# A minibinder at the strand edge of a Shewanella Fis family protein

A tryptophan stood out from a strand of the target, a putative Fis family transcriptional regulator from Shewanella. The starting design, a 90-residue minibinder, laid a helix over its ring and ran a strand alongside the target's own.

Target sequence: MRKTDKKIDNAIRLALTQVCEALKDEVEGFIWLTHSVNFSQGLDSLVITFMFESQALLDKANSEQQTLQMIALAQASLEMENICLANPKKQCRFKVND

Starting binder sequence: NEEENENFRKGYEEEEARRLIERLAELIREKRERLKVRAFGRKDEKGRLWVSLEPAPGNVTFYLGPVEPEHHKKALRYVIREFEEFLAAQ

Co-folded model of the target and the binder:
């Protein structure tokens, strides 16, 4: 991993830690997030996955537009670290841990 | 690094969590030379779990966390399953 990639990696972790902390008390059923990035392909490869406890709770969050709010929060938090998501809706995913 | 991994193992007293950690370490060791995968786990000062899987340079890096204590076993099972499926696909 390049030295500059490590700096970007640390910035992503900082931003997404704040996202996770903000969401744990606001979005019922949200349990954790993961992210992945291929630094050889750049930040367009950054994928953020929000994990939910059940499909019912994810469906509820989606019907109340909370999933859109979760994407917006991740985008805004990364932008504070000078990281721009080129395609936030494609780079954020929602899964159920069953 | 080995210090972080050792501290991670020492931070778990429950037998199931220790078995899951050892399974993850075994998977890494079995495939390390072929896939150049590095895995790290830690608990922060608030007891929250963090896991990273860092393949060789130029490959995908993966991070999970922070995970609150009540979800640690679920998170470890998730990471092991994801890692096993990745290795099986190679």
């Amino acid at each position: 991993m390049r030295k500059t990639d490590k700096k970007i990696d640390n910035a992503i972790r900082l931003a997404l830690t704040q996202v996770c902390e903000a969401l744990k008390d606001e979005v019922e059923g949200f349990i954790w997030l993961t992210h992945s990035v291929n630094f050889s392909q750049g930040l367009d490869s950054l994928v953020i996955t929000f994990m939910f406890e059940s499909q019912a709770l994810l469906d509820k969050a989606n019907s109340e537009q909370q999933t859109l709010q979760m994407i917006a929060l991740a985008q805004a938090s990364l932008e504070m670290e000078n990281i721009c998501l080129a395609n936030p809706k494609k780079q954020c995913r929602f899964k159920v841990n069953d | 690094n080995e210090e972080e991994n050792e501290n991670f193992r020492k931070g778990y007293e429950e037998e199931e969590a220790r078995r899951l950690i050892e399974r993850l370490a075994e998977l890494i060791r079995e495939k390390r030379e072929r896939l150049k995968v590095r895995a790290f786990g830690r608990k922060d000062e608030k007891g929250r779990l963090w896991v990273s899987l860092e393949p060789a340079p130029g490959n995908v890096t993966f991070y999970l966390g922070p995970v609150e204590p009540e979800h640690h076993k679920k998170a470890l099972r998730y990471v092991i399953r994801e890692f096993e499926e990745f290795l099986a696909a190679q």

Every structure and every verdict on binding here was computed, not measured.

The tryptophan was target W32, and binder L64, V67, H71, K74, A75 and Y78 gathered around it. The binder's third strand and the following loop made backbone hydrogen bonds to target L33, H35 and V37. On the neighbouring target helix, E21 and K24 formed salt bridges with binder R48 and E68, respectively.

Each trial applied several edits to the parent sequence, meaning the best binder so far, so explanations involving any single edit are inferences.

## The target helix and the paired strands

In trial 1, owing to R29E+W50H, the complex was predicted to strengthen. Binder position 29, in the first helix, had no steady target contact either way. On the second strand, the tryptophan had rested against target T17, which the smaller histidine only grazed. Salt bridges appeared from binder K46 to target E21 and from binder E54 to target K6, so the benefit may have been indirect. Both edits were kept.

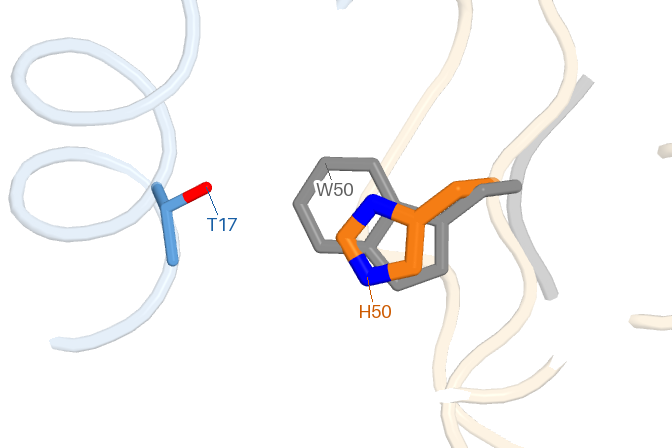
W50H is shown beside target T17, with the old side chain gray, the new one orange and the target's residues blue. Here and below, any dashes link polar atoms that lie close in one sampled model; only those that persist from model to model count as bonds in the text.

The F62N+G65L+V67P variant of trial 2 was expected to bind the target better. On the third strand, binder F62 had leaned on target T34. The pose shifted, and N62 hydrogen-bonded to target D9 and H35 and paired with the latter's backbone, much as binder Y63 had at the start. A small amide plausibly suited this polar spot. In the loop, binder L65 and P67 barely reached the target, giving up a backbone bond to target L33 and contact with target W32, respectively. All three edits were carried forward.

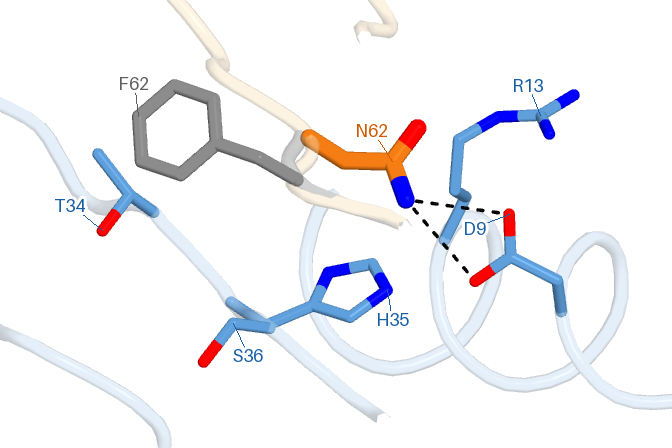
F62N is shown with target D9, R13, T34 and H35.

In trial 3, the binder carrying N7P+S52F+N59K+H72R outperformed the parent sequence in predicted binding. Binder F52 reached target M1, giving the second strand a nonpolar contact that serine had lacked. Binder K59 lay against target N38 as the asparagine had, while positions 7 and 72 made no lasting contact. Binder H50 also gained a hydrogen bond to target R13. All four edits joined the parent sequence.

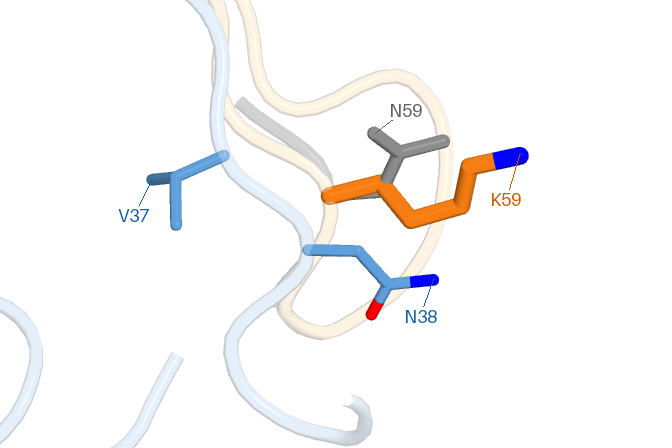
N59K is shown with target V37 and N38.

## Around the tryptophan and along the rim

In trial 4, E3F+L65F+E68V greatly hindered modelled binding. Binder position 3 stayed clear of the target, and F65 touched target W32 as the leucine had. Valine at 68, however, could not keep the loop's salt bridge to target K24, a plausible source of the loss. The parent sequence stood.

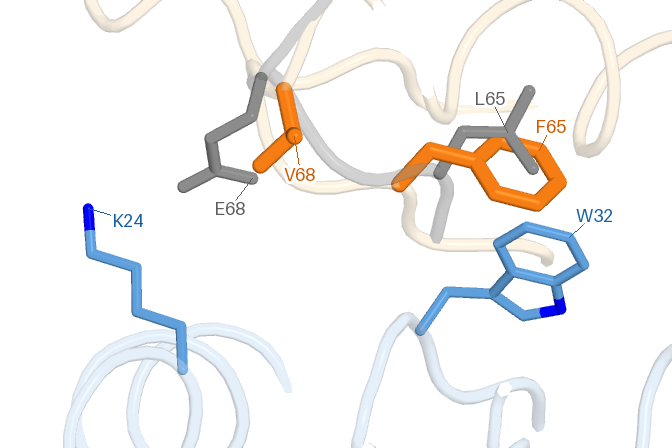
L65F+E68V is shown with target K24 and W32.

For R42F+H71I+R81H in trial 5, the predicted change was a decrease in binding. The binder's second helix lost both the contact of H71 with target I31 and the hydrogen bond from R81 to the backbone of target D98. Replacing binder R42 removed a positive charge near target R13, but any relief was apparently outweighed. The edits were dropped.

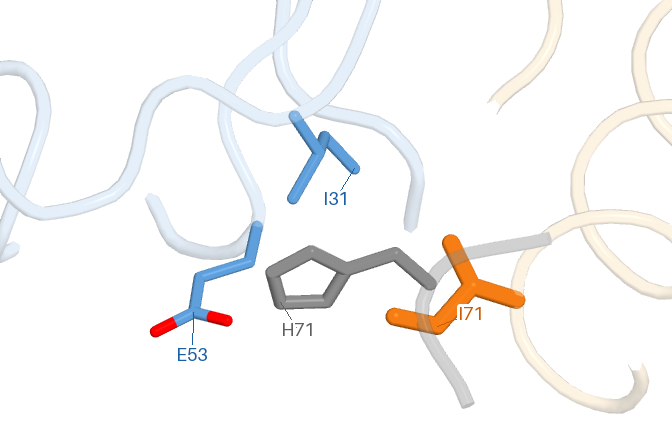
H71I is shown with target I31 and E53.

Modelling R42K+K59E+R81V in trial 6 suggested poorer binding. Binder E59 still lay against target N38 despite the reversed charge, and K42 had no steady partner. Valine at 81 could not donate arginine's hydrogen bond to target D98. This echoed the previous trial, although both had also changed binder R42. The parent sequence was retained.

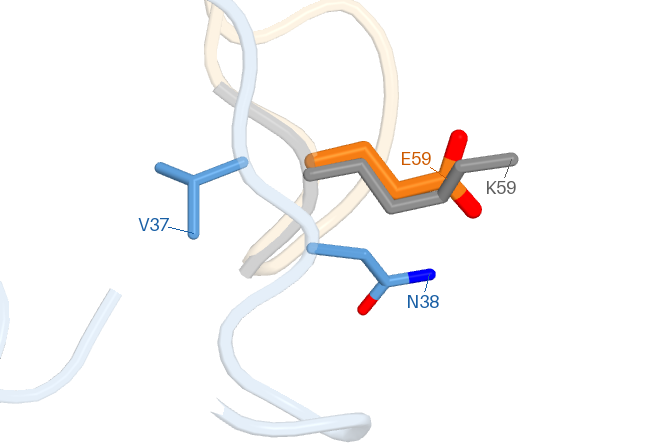
K59E is shown with target V37 and N38.

In trial 7, owing to K46L+R48V+E68Y+H71F, the complex was predicted to weaken greatly. Binder K46 and R48 had formed salt bridges with target E21, and binder E68 with target K24. Binder L46 and Y68 still touched those partners, the tyrosine also bonding to the backbone of target K24, and binder F71 stayed on target I31. Neutral contacts seemed a poor exchange for paired charges, and none of the edits was kept.

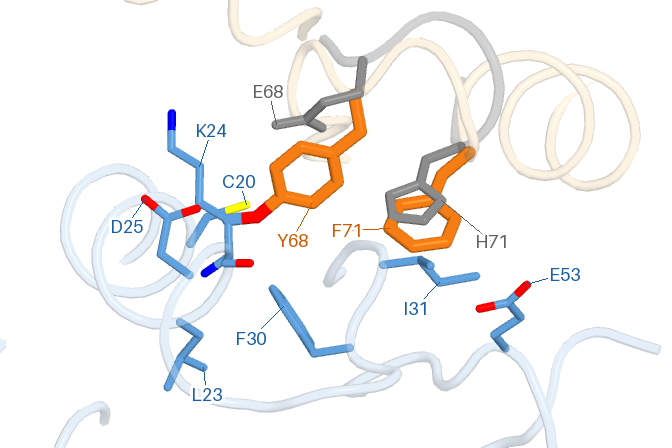
H71F+E68Y is shown with target C20, K24, F30 and I31.

The R42D+Y63L+H71L variant of trial 8 was expected to bind far less well. Binder Y63 had spanned target W32 and T34, whereas the smaller leucine reached only the tryptophan. Binder L71 lost target I31, as isoleucine had, and D42 formed no salt bridge with target R13. Thinner coverage of the target strand may have contributed. The edits were discarded.

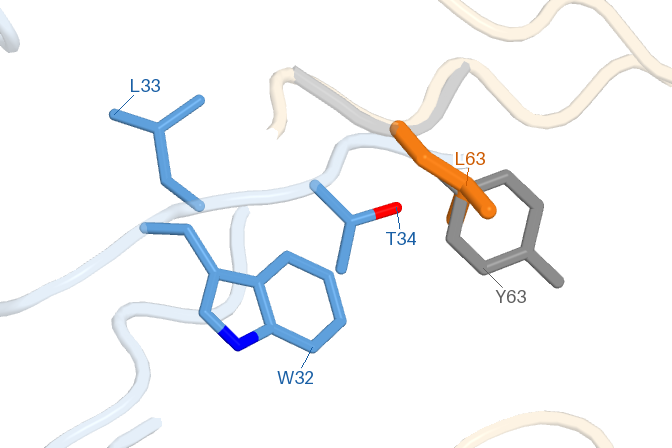
Y63L is shown with target W32, L33 and T34.

In trial 9, the binder carrying H50Y+Y78H roughly matched the parent sequence in predicted binding. Binder H78 preserved the tyrosine's contacts with target W32, M51 and N97 and added a hydrogen bond to target D98, suggesting that another flat ring could serve. Binder Y50 stayed against target R13 without histidine's hydrogen bond, so that bond appeared dispensable here. The parent sequence was unchanged.

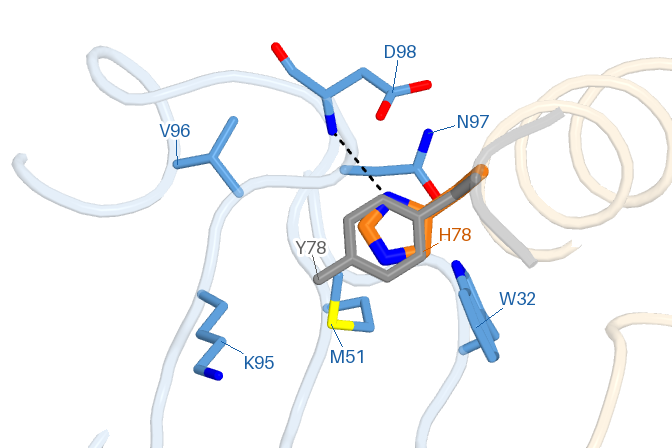
Y78H is shown with target W32, M51, N97 and D98.

## The third strand and its neighbours

In trial 10, H50Q+G58S+N62T+P66Y severely hindered modelled binding. No reliable placement of the binder emerged, so its new contacts were unknown. Previously, binder G58 and N62 had paired with the target backbone at F39 and H35, while binder H50 had met target R13 and binder P66 target W32. Disturbed strand pairing was one possible cause. The edits were dropped.

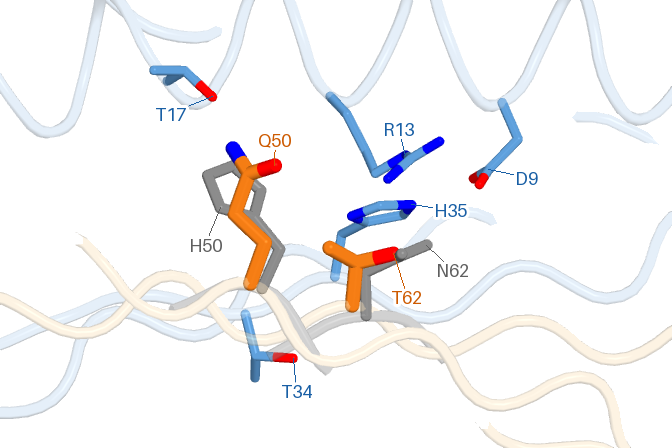
N62T+H50Q is shown with target D9, R13, T17 and H35.

For E3N+N62R+L65K in trial 11, the predicted change was a large decrease in binding. Again the binder could not be placed with confidence. Its position 3 had made no steady contact, but the other edits put long, positive side chains where asparagine had bonded to target D9 and leucine had touched target W32. Arginine may have fitted poorly so near target R13. The parent sequence stood.

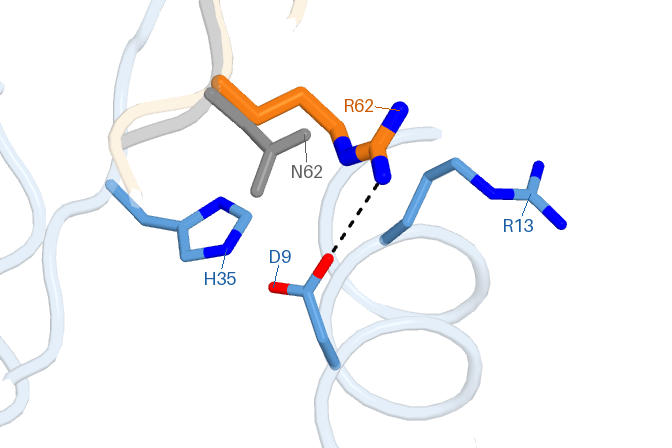
N62R is shown with target D9, R13 and H35.

Modelling H50R+K59Y+V60I+L64M in trial 12 suggested poorer binding. Binder I60 and M64 preserved the backbone pairing, and Y59 stayed on target N38. Leucine at 64 had nestled against target L16, T17 and L33, while methionine exchanged target L16 for C20. Binder R50 hydrogen-bonded to target T17 in place of R13. These modest rearrangements did not clearly explain the result, and the edits were not kept.

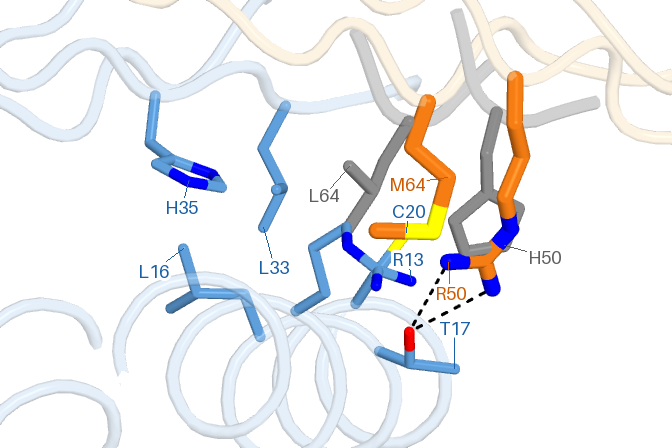
L64M+H50R is shown with target R13, L16, T17, C20 and L33.

In trial 13, owing to K46R+F52H+L64E, the complex was predicted to weaken sharply. Binder E64 hydrogen-bonded to target T17 but lost target L16 and brought a carboxylate against target C20 and L33, where shedding water was probably costly. Binder H52 only brushed target M1, and binder R46 touched target E21 without the former salt bridge. The parent sequence was retained.

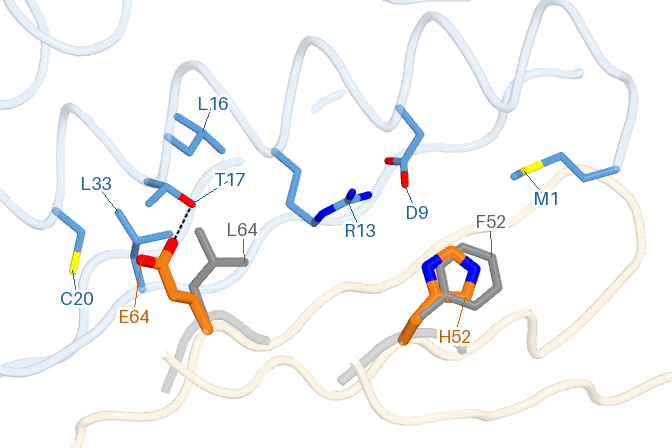
L64E+F52H is shown with target M1, L16, T17, C20 and L33.

The R32K+P55D+K59N+H71K variant of trial 14 was expected to bind about as well as the parent sequence. Binder positions 32 and 55 had no steady contacts, and N59 only grazed target V37 and N38. Binder K71 maintained the contact with target I31, perhaps through its hydrocarbon stem, so a ring did not seem necessary there. The edits were not carried forward.

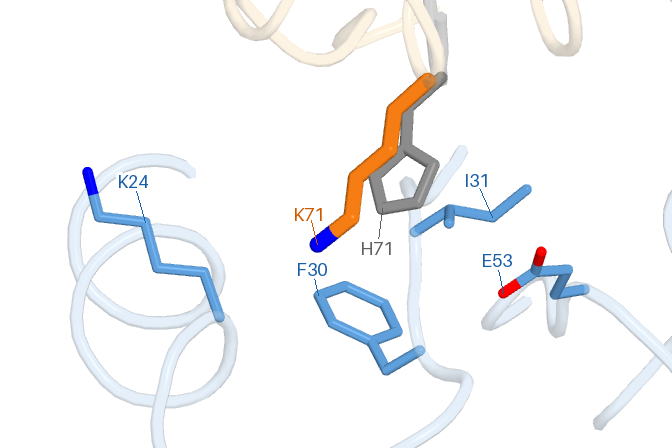
H71K is shown with target K24, F30, I31 and E53.

In trial 15, the binder carrying R42K+R48S+E54D+L64F fell far below the parent sequence in predicted binding. Binder S48 lost arginine's salt bridge to target E21, the shorter binder D54 scarcely reached target M1, and binder K42 found no partner. Phenylalanine at 64 kept leucine's contacts and added target R13 and H35, so touching more residues was no guarantee of improvement. The edits were discarded.

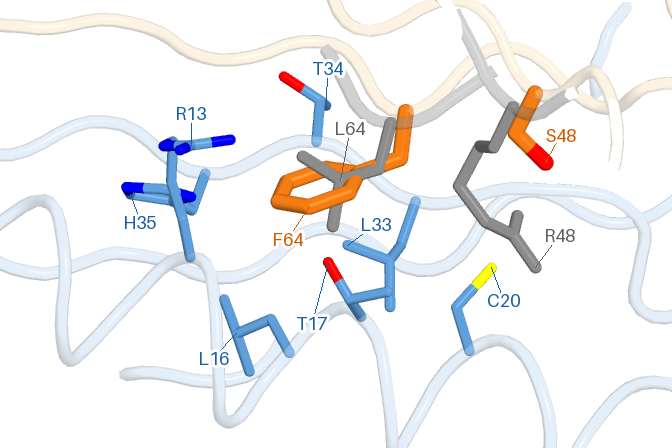
L64F+R48S is shown with target R13, L16, C20, L33 and H35.

## The second helix and the loops flanking the strand

In trial 16, L65S+K74Q+A75L+Y78V greatly hindered modelled binding. Binder S65 let go of target W32, while binder V78 barely reached that ring and lost target M51. Binder Q74 gave up a salt bridge to target E53. Although binder Q74 and L75 both touched the tryptophan, they apparently could not make up for these losses. The parent sequence stood.

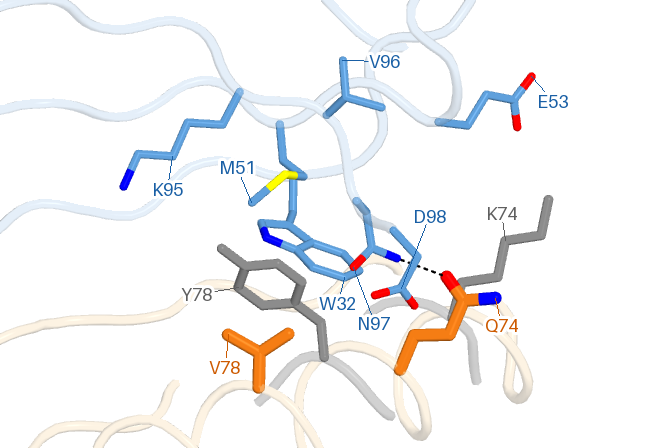
Y78V+K74Q is shown with target W32, M51, E53 and N97.

For G58I+K59I+N62Q+E68Q in trial 17, the predicted change was a steep decrease in binding. There was no trustworthy arrangement from which to read contacts. The edits added bulk at binder G58, which had paired with target F39, lengthened the amide that had bonded to target D9, and neutralized the partner of target K24. Any of these could have mattered, and nothing was carried forward.

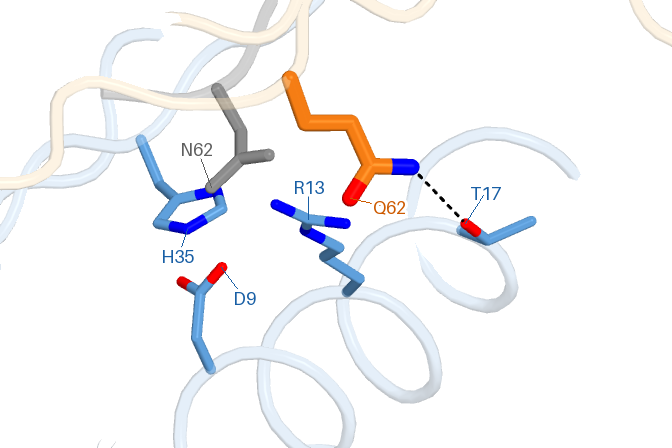
N62Q is shown with target D9, R13, T17 and H35.

Modelling P66M+E68Q+Y78M in trial 18 suggested poorer binding. Binder M66 left target W32 for C20, K24, F30 and I31, and binder Q68 touched target K24 without a salt bridge. Binder M78 kept target N97 but lost target W32 and M51. The new loop contacts seemingly did not repay the lost charge pair and tryptophan packing, and the edits were dropped.

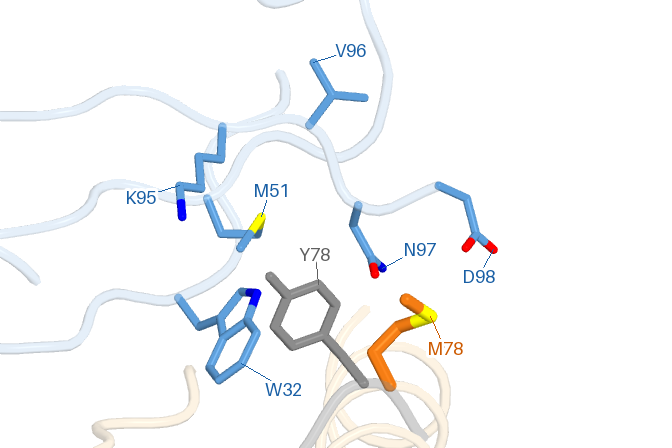
Y78M is shown with target W32, M51 and N97.

## The whole interface

The best design was the parent sequence established in trial 3, carrying N7P+R29E+W50H+S52F+N59K+F62N+G65L+V67P+H72R. It was predicted to bind far better than the starting design, and its interface was modelled with confidence.

Final binder sequence: NEEENEPFRKGYEEEEARRLIERLAELIEEKRERLKVRAFGRKDEKGRLHVFLEPAPGKVTNYLLPPEPEHRKKALRYVIREFEEFLAAQ

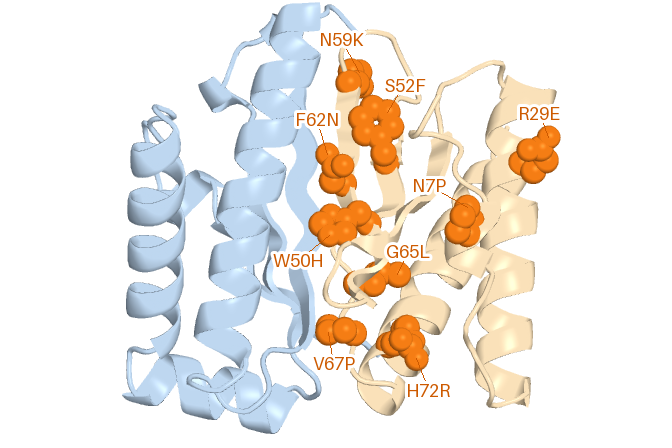
The final complex is shown with the target pale blue, the binder pale orange and the side chains that differ from the start as orange spheres.

The predictions favored a binder that paired its backbone with the target's strand edge through positions 58, 60, 62 and 64. Along that strand they favored asparagine at 62 for target D9 and H35, tyrosine at 63 across target W32 and T34, and leucine at 64 between target L16 and L33. Around target W32 they favored nonpolar binder residues at 65 and 66 and a ring, tyrosine or histidine, at 78. At the rim they favored positive binder residues at 46 and 48 for target E21, glutamate at 68 for target K24, lysine at 74 for target E53, arginine at 81 for target D98 and phenylalanine at 52 for target M1.

Because no edit was tested alone, these preferences remained inferences. The changes to avoid, as far as the predictions went, were replacing binder N62, putting a charge or a bulkier side chain at binder position 64, trading salt bridges for neutral contacts, and stripping side chains away from target W32.